# A helical minibinder against a DUF2017 domain-containing protein

The starting design is a 66-residue, three-helix minibinder that lies across a mostly helical face of its target, a DUF2017 domain-containing protein from Verrucomicrobiales. All structures and binding outcomes here come from computation, not experiment.

Starting binder: MLEALIEQLKQILKFLKDKIENTDDDDDQKKVKKKVIKLVEKIEKLMDRINRGNSKKIYKEIFKEV

Target, possibly one domain of the full protein: MIVLPTLNGGIKLVIEREQDWDNLKSISDDAAEDFSKRFSLLMDEDSMWDEIVEPELKDQFSSQVEFVEKQVELAFDNSVDDFEEELPEILITEEESKIWYGALNQARLSFEEKFRKEIEDLKETGEIENREVVRALFRNQFYFRFQSQIMDHTMD

The binder's first helix runs along a hydrophobic surface that includes target Phe35, Phe39, Leu57, Phe61 and Leu109. Its second helix covers target Trp49, Ile52, Val53 and the loop carrying Met43 and Met48. Its third reaches a charged region around target Arg38, Glu112 and Arg116. Each variant is made from, and compared with, the best design so far, called the baseline. Changes always refer to binder residues.

## The charged flank and the hydrophobic face

The first variant, p.Tyr59Lys, comes out about level in the prediction. In the third helix, binder Tyr59 hydrogen-bonds to target Glu112 and rests against Arg116. Lysine forms a salt bridge with Glu112 but also brings positive charge near target Lys123, so gain and cost may cancel. Tyrosine stays.

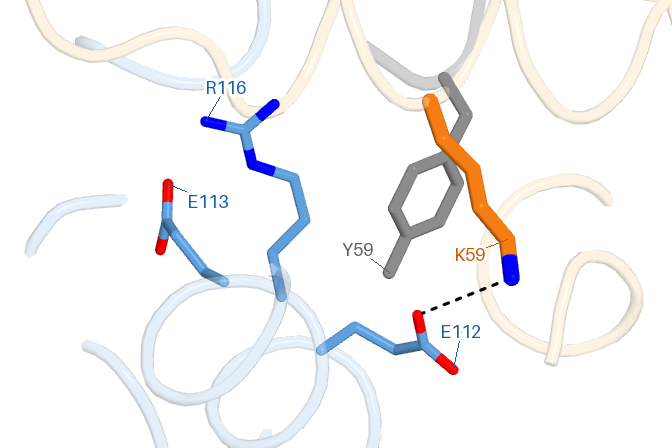
The change p.Tyr59Lys, with the old side chain in gray, the new one in orange and target Glu112, Glu113 and Arg116 in blue. These views use one predicted model apiece and draw its polar contacts as dashes; the discussion ignores those that don't recur across predictions.

With p.Gln8Leu, predicted binding is essentially unchanged. Binder Gln8, in the first helix, lies among target Phe35, Phe39, Phe61 and Leu109 and hydrogen-bonds to Arg38 and Gln106. Leucine might suit the nonpolar neighbors while forfeiting those bonds, but its placement is uncertain. The baseline keeps glutamine.

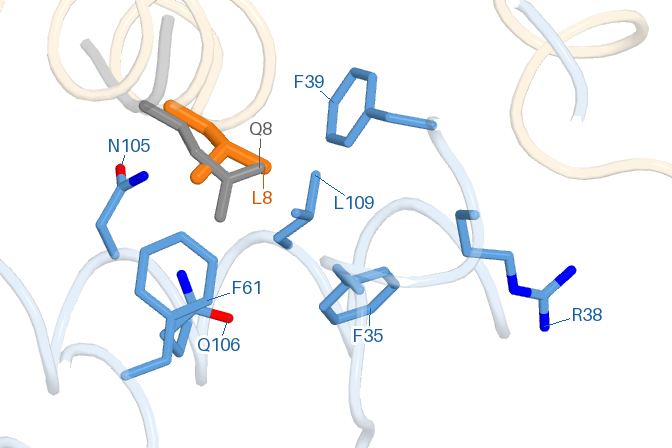
The change p.Gln8Leu among target Phe35, Arg38, Phe39, Phe61, Gln106 and Leu109.

The variant p.Phe63His is neither a better nor a poorer predicted binder, and it is set aside. Binder Phe63 leans from the third helix onto target Arg38 and Glu113. The more polar histidine cannot be placed reliably, though the tie suggests that a phenyl ring is dispensable here.

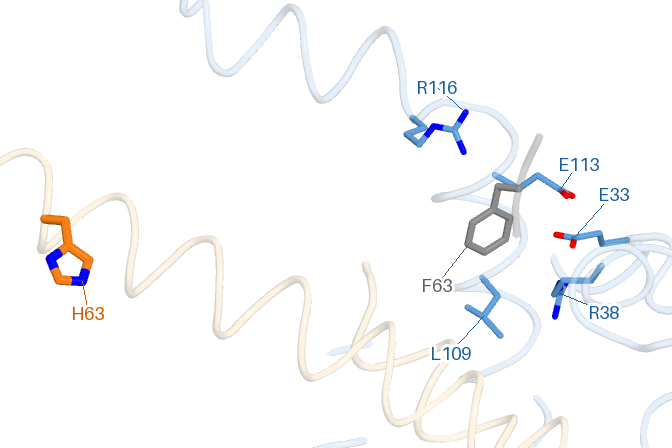
The change p.Phe63His, overlaid on the baseline pose, near target Arg38, Glu113 and Arg116.

Combining p.Val32Ala and p.Val66Ala also leaves the prediction about where it was. In the second helix, binder Val32 touches target Ile52, whereas the shorter alanine only grazes Met48. At the binder's tail, neither valine nor alanine holds a lasting contact. The lost bulk seems to matter little, and neither change is kept.

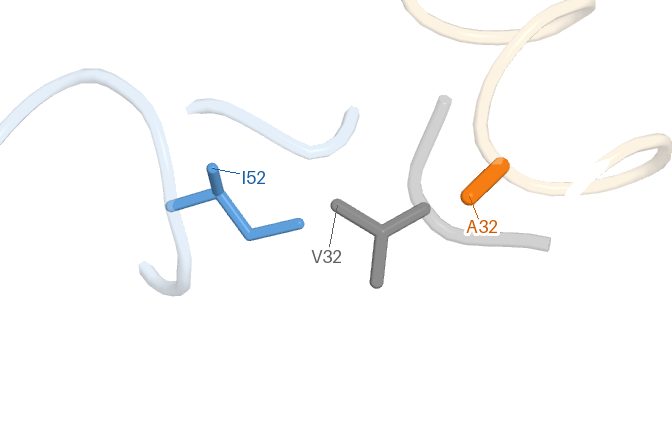
The change p.Val32Ala beside target Ile52.

Next, p.Glu65Ala roughly ties with the baseline in the prediction and is not adopted. Binder Glu65, in the third helix, forms a salt bridge with target Arg116. Alanine has no dependable modelled position, but it cannot make that bridge, which suggests the charge pair contributes little overall.

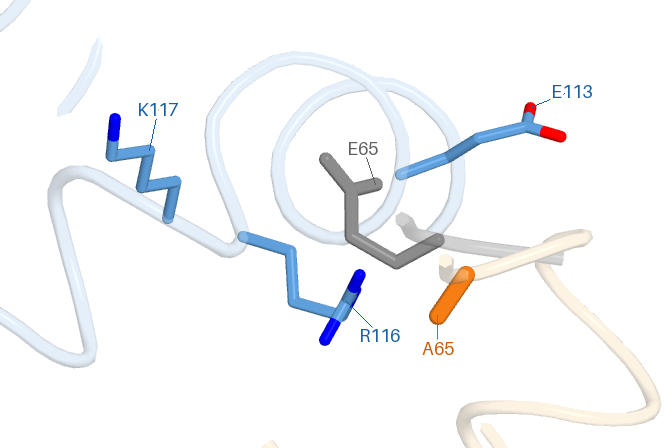
The change p.Glu65Ala near target Glu113, Arg116 and Lys117.

## Along the first and third helices

The variant carrying p.Ala4Pro, p.Gln11Glu and p.Glu65Met comes out ahead in the prediction. Binder Pro4 keeps alanine's backbone hydrogen bond to target Asn105 and its contacts with Arg108 and Leu109. Proline restricts the backbone and often suits the first turn of a helix, as it may here. Further along, binder Glu11 still touches target Phe61 and adds a hydrogen bond to Gln60, while binder Met65 exchanges the salt bridge to target Arg116 for nonpolar contact with Leu41.

Elsewhere, binder Leu2 gains a backbone hydrogen bond to target Arg108 and contacts with Phe144 and Gln147. Binder Glu3, Gln8 and Tyr59 lose polar links to target Arg108, Arg38 and Glu112, respectively. No single change can take the credit, and all three enter the new baseline.

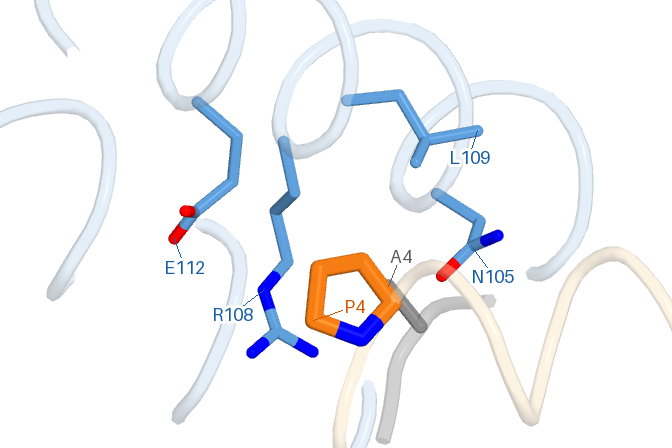
The change p.Ala4Pro beside target Asn105, Arg108, Leu109 and Glu112.

Together, p.Glu11Arg, p.Lys56Arg and p.Lys60Glu make a far poorer predicted binder and are discarded. Binder Lys56 and Lys60, in the third helix, only brush the target around Arg116, while binder Glu11 engages target Gln60 and Phe61. A longer, oppositely charged side chain at position 11 is thus a plausible cause, but there is no reliable structure and the changes are not tested separately.

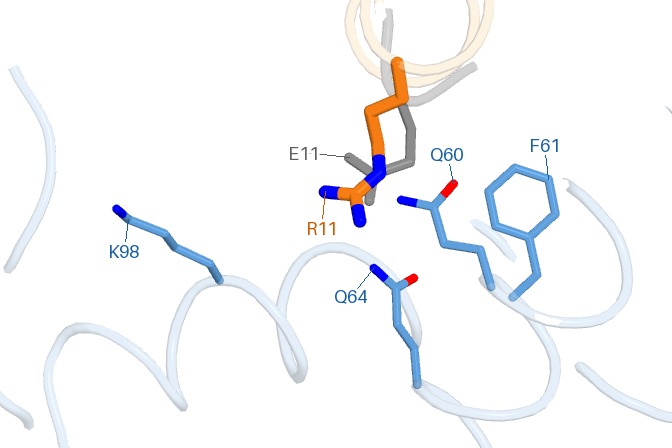
The change p.Glu11Arg near target Gln60, Phe61, Gln64 and Lys98.

The pair p.Lys14Glu and p.Phe63Leu makes little difference to the prediction. Glutamate at binder position 14, in the first helix, removes a like-charge encounter with target Lys98 but finds no stable partner. Binder Phe63, which in this baseline touches target Phe35, Glu112 and Glu113, gives way to a leucine against Arg116. Binder Gln8 regains its bond to target Arg38, while binder Leu2 loses its recently gained contacts. These effects may offset one another, and the baseline stands.

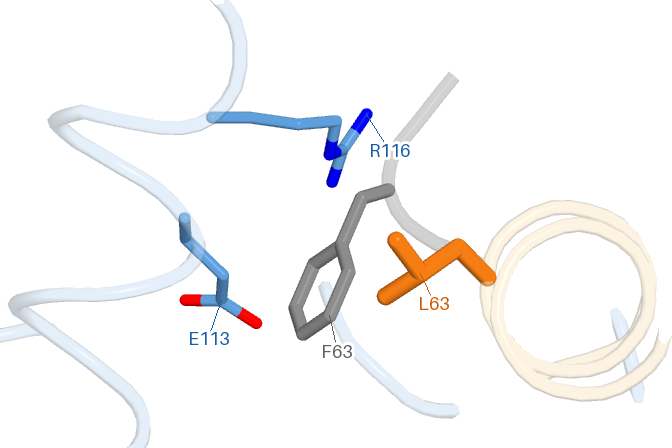
The change p.Phe63Leu near target Glu113 and Arg116, with the old binder overlaid on the new pose.

With p.Ile12Leu, p.Phe15Asn and p.Met65Ile, the design comes out far behind in the prediction, and none is kept. In the middle of the first helix, binder Ile12 meets target Phe39, Trp49 and Leu57, and binder Phe15 covers target Glu56 and Leu57. Binder Met65 touches target Leu41. The variant's arrangement is unresolved. Small, polar asparagine would probably cover less of the target and favor the helix less, although either other change could contribute.

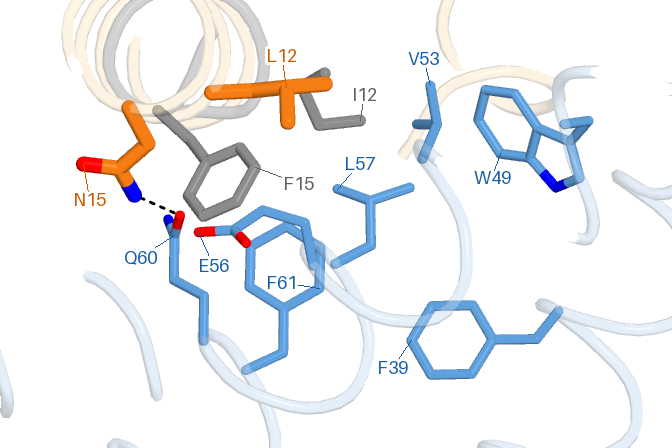
The changes p.Ile12Leu and p.Phe15Asn facing target Phe39, Trp49, Glu56 and Leu57.

A much poorer predicted binder also results from p.Pro4Leu with p.Ile58Phe, so the baseline holds. Binder Pro4 fits against target Arg108 and Leu109, and binder Ile58, in the third helix, just reaches target Leu42. Both replacements are bulkier and might crowd the interface or the binder's own fold, but no trustworthy model settles the matter.

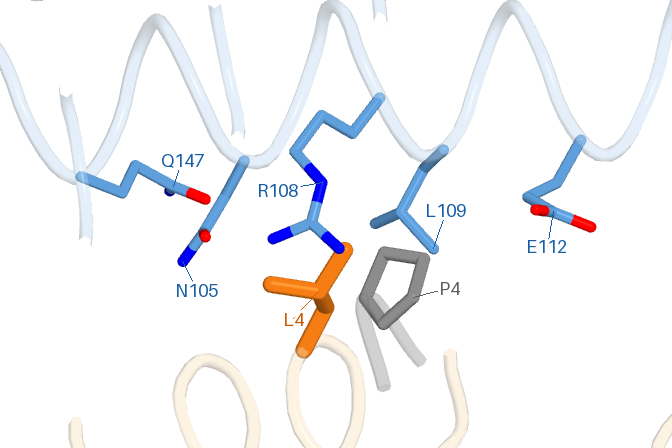
The change p.Pro4Leu near target Asn105, Arg108, Leu109 and Gln147.

## Around the target's loop

The combination of p.Lys19His, p.Lys35Ile and p.Lys60Trp falls behind in the prediction and is dropped. Binder Lys19, in the first helix, forms a salt bridge with target Glu56. Binder Lys35, in the second, lies against target Met48, and binder Lys60 skims target Arg116. Histidine is shorter than lysine and mostly neutral, so a lost bridge is one possible cause, though the new contacts are uncertain.

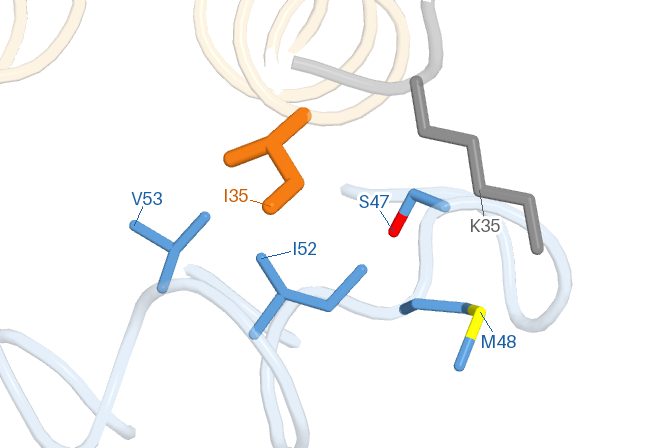
The change p.Lys35Ile, overlaid on the baseline pose, near target Ser47, Met48 and Ile52.

Introducing p.Leu9Phe, p.Leu46Tyr and p.Glu61Gln gives a far poorer predicted binder. Binder Leu9, in the first helix, contacts target Phe39, while binder Leu46 and Glu61 approach target Leu42 from the second and third. Aromatic rings may be too large for the spaces these leucines fill, an inference with no firm structure to support it. None is carried forward.

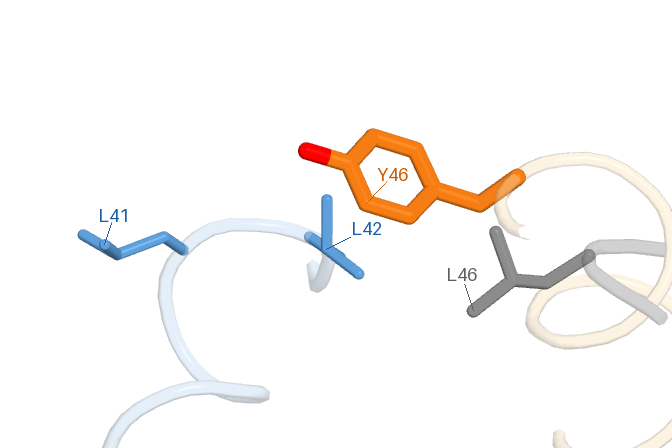
The change p.Leu46Tyr, overlaid on the baseline pose, beside target Leu41 and Leu42.

The single change p.Leu39Met comes out far ahead in the prediction and joins the baseline. From the second helix, methionine touches the same target residues as leucine: Met43, Ser47, Trp49 and Val53. The partners alone therefore do not explain the gain, but an unbranched, flexible side chain may fit this largely hydrophobic site more closely.

The wider interface also shifts. Binder Phe15, Lys35 and Phe63 gain contacts with target Val53, Ile52 and Leu109, respectively, while binder Ile12, Met65 and Val66 lose theirs with target Trp49, Leu41 and Arg38.

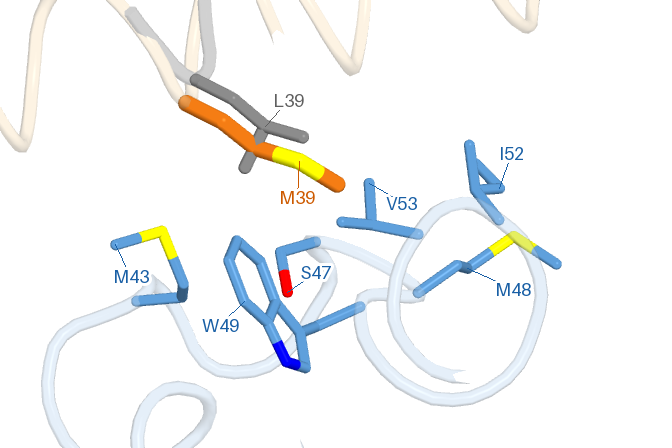
The change p.Leu39Met among target Met43, Ser47, Trp49 and Val53.

## The first helix and its flanking contacts

On its own, p.Phe15Pro puts the design far behind in the prediction. Binder Phe15 now spans target Val53, Glu56 and Leu57. The variant cannot be positioned with confidence, but proline removes both the aromatic ring and a backbone hydrogen-bond donor. Unlike position 4, this site lies well inside the helix, where proline is likely to cause a kink. Phenylalanine stays.

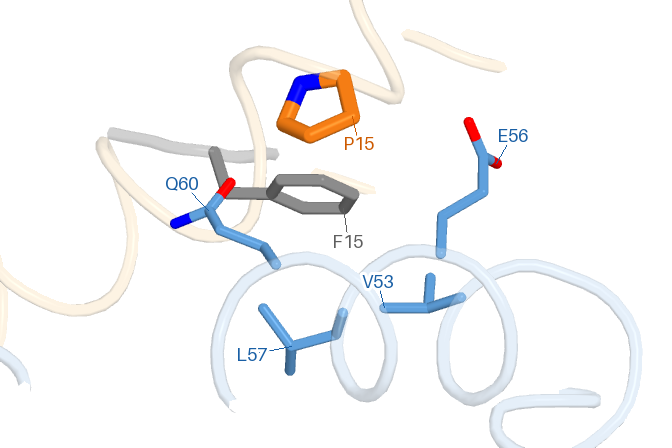
The change p.Phe15Pro, overlaid on the baseline pose, facing target Val53, Glu56, Leu57 and Gln60.

The variant with p.Leu2Glu, p.Leu5Trp and p.Val32Met is a much poorer predicted binder and is set aside. Just before the first helix, binder Leu2 nestles against target Phe144, Gln147, Ser148 and Met151. Binder Leu5 and Val32 touch target Phe39 and Ile52, respectively. Glutamate would bring charge to a partly nonpolar patch, and the other changes add bulk. Without a settled structure, any of them could be responsible.

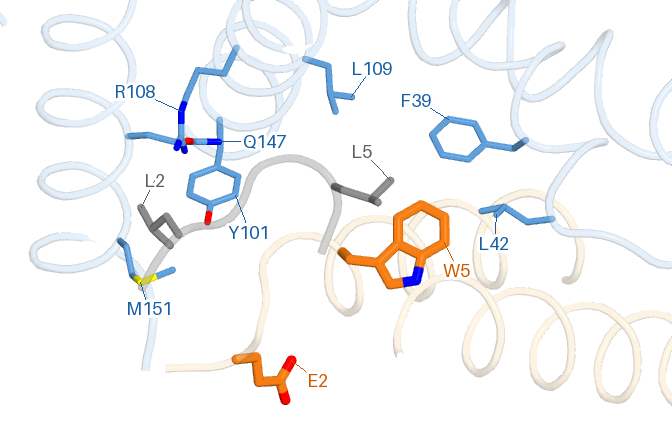
The changes p.Leu2Glu and p.Leu5Trp, overlaid on the baseline pose, near target Phe39, Arg108, Gln147 and Met151.

Pairing p.Ile12Val with p.Phe63Leu yields a better predicted binder, and both are kept. The smaller binder Val12 retains target Phe39 and Leu57 but lets go of Phe61. Binder Leu63 stays against target Glu112, gives up Phe35, Leu109 and Glu113, and gains a backbone hydrogen bond to Arg116.

Target Glu112 also picks up contact with binder Pro4 and a hydrogen bond from binder Tyr59, although the like charge of binder Glu3 draws near. Binder Glu11 and Ile62 lose contact with target Phe61 and Phe39, respectively. Smaller side chains may let the helices settle differently. The earlier tie involving p.Phe63Leu had another partner change and baseline, so neither change's effect is isolated.

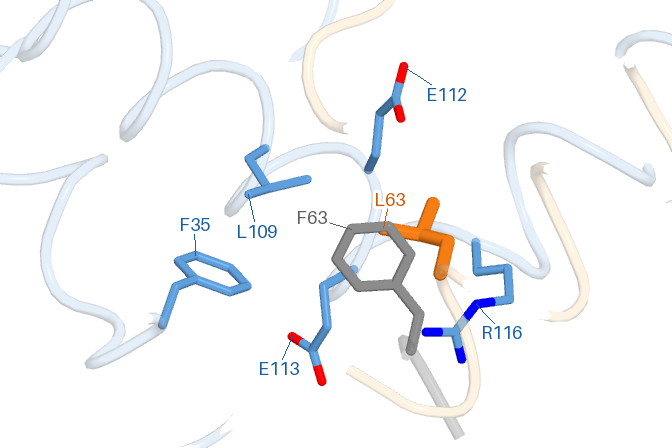
The change p.Phe63Leu near target Phe35, Leu109, Glu112, Glu113 and Arg116.

## The whole interface

This last variant is the best overall, carrying p.Ala4Pro, p.Gln11Glu, p.Ile12Val, p.Leu39Met, p.Phe63Leu and p.Glu65Met. It is a far better predicted binder than the starting design, and its interface is modelled with confidence.

Final binder: MLEPLIEQLKEVLKFLKDKIENTDDDDDQKKVKKKVIKMVEKIEKLMDRINRGNSKKIYKEILKMV

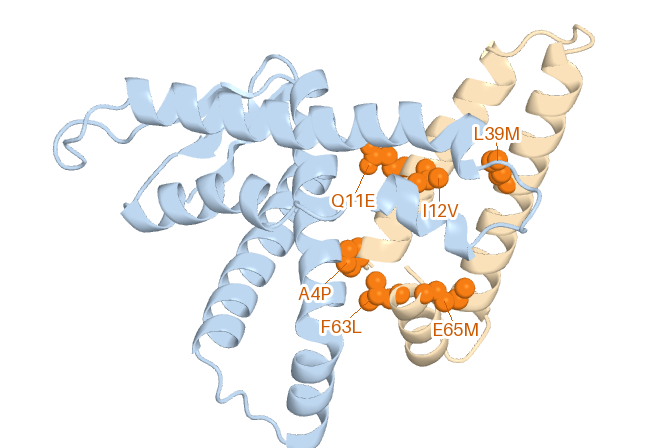
The final complex, with the target in pale blue, the binder in pale orange and side chains that differ from the start as orange spheres.

The predictions favor a binder whose unbroken first helix lays nonpolar side chains along target Phe39, Val53 and Leu57: modest aliphatic residues at positions 9 and 12, and phenylalanine at 15. In the second helix, they strongly prefer methionine to leucine at position 39, against target Met43 and Trp49. This is the only gain traced to a single change.

Evidence from combined changes also favors binder Leu2 beside target Phe144 and Met151, binder Pro4 at the start of the helix, and binder Glu11 accepting hydrogen bonds from target Gln60 and Gln64. It likewise supports keeping binder Lys19 opposite target Glu56. Binder positions 8, 59, 63 and 65 appear more tolerant.

The clearest thing to avoid is proline at binder position 15. Less certainly, the predictions disfavor a small polar residue there, negative charge at 2, positive charge at 11, and aromatic bulk in place of the leucines at 5, 9 and 46.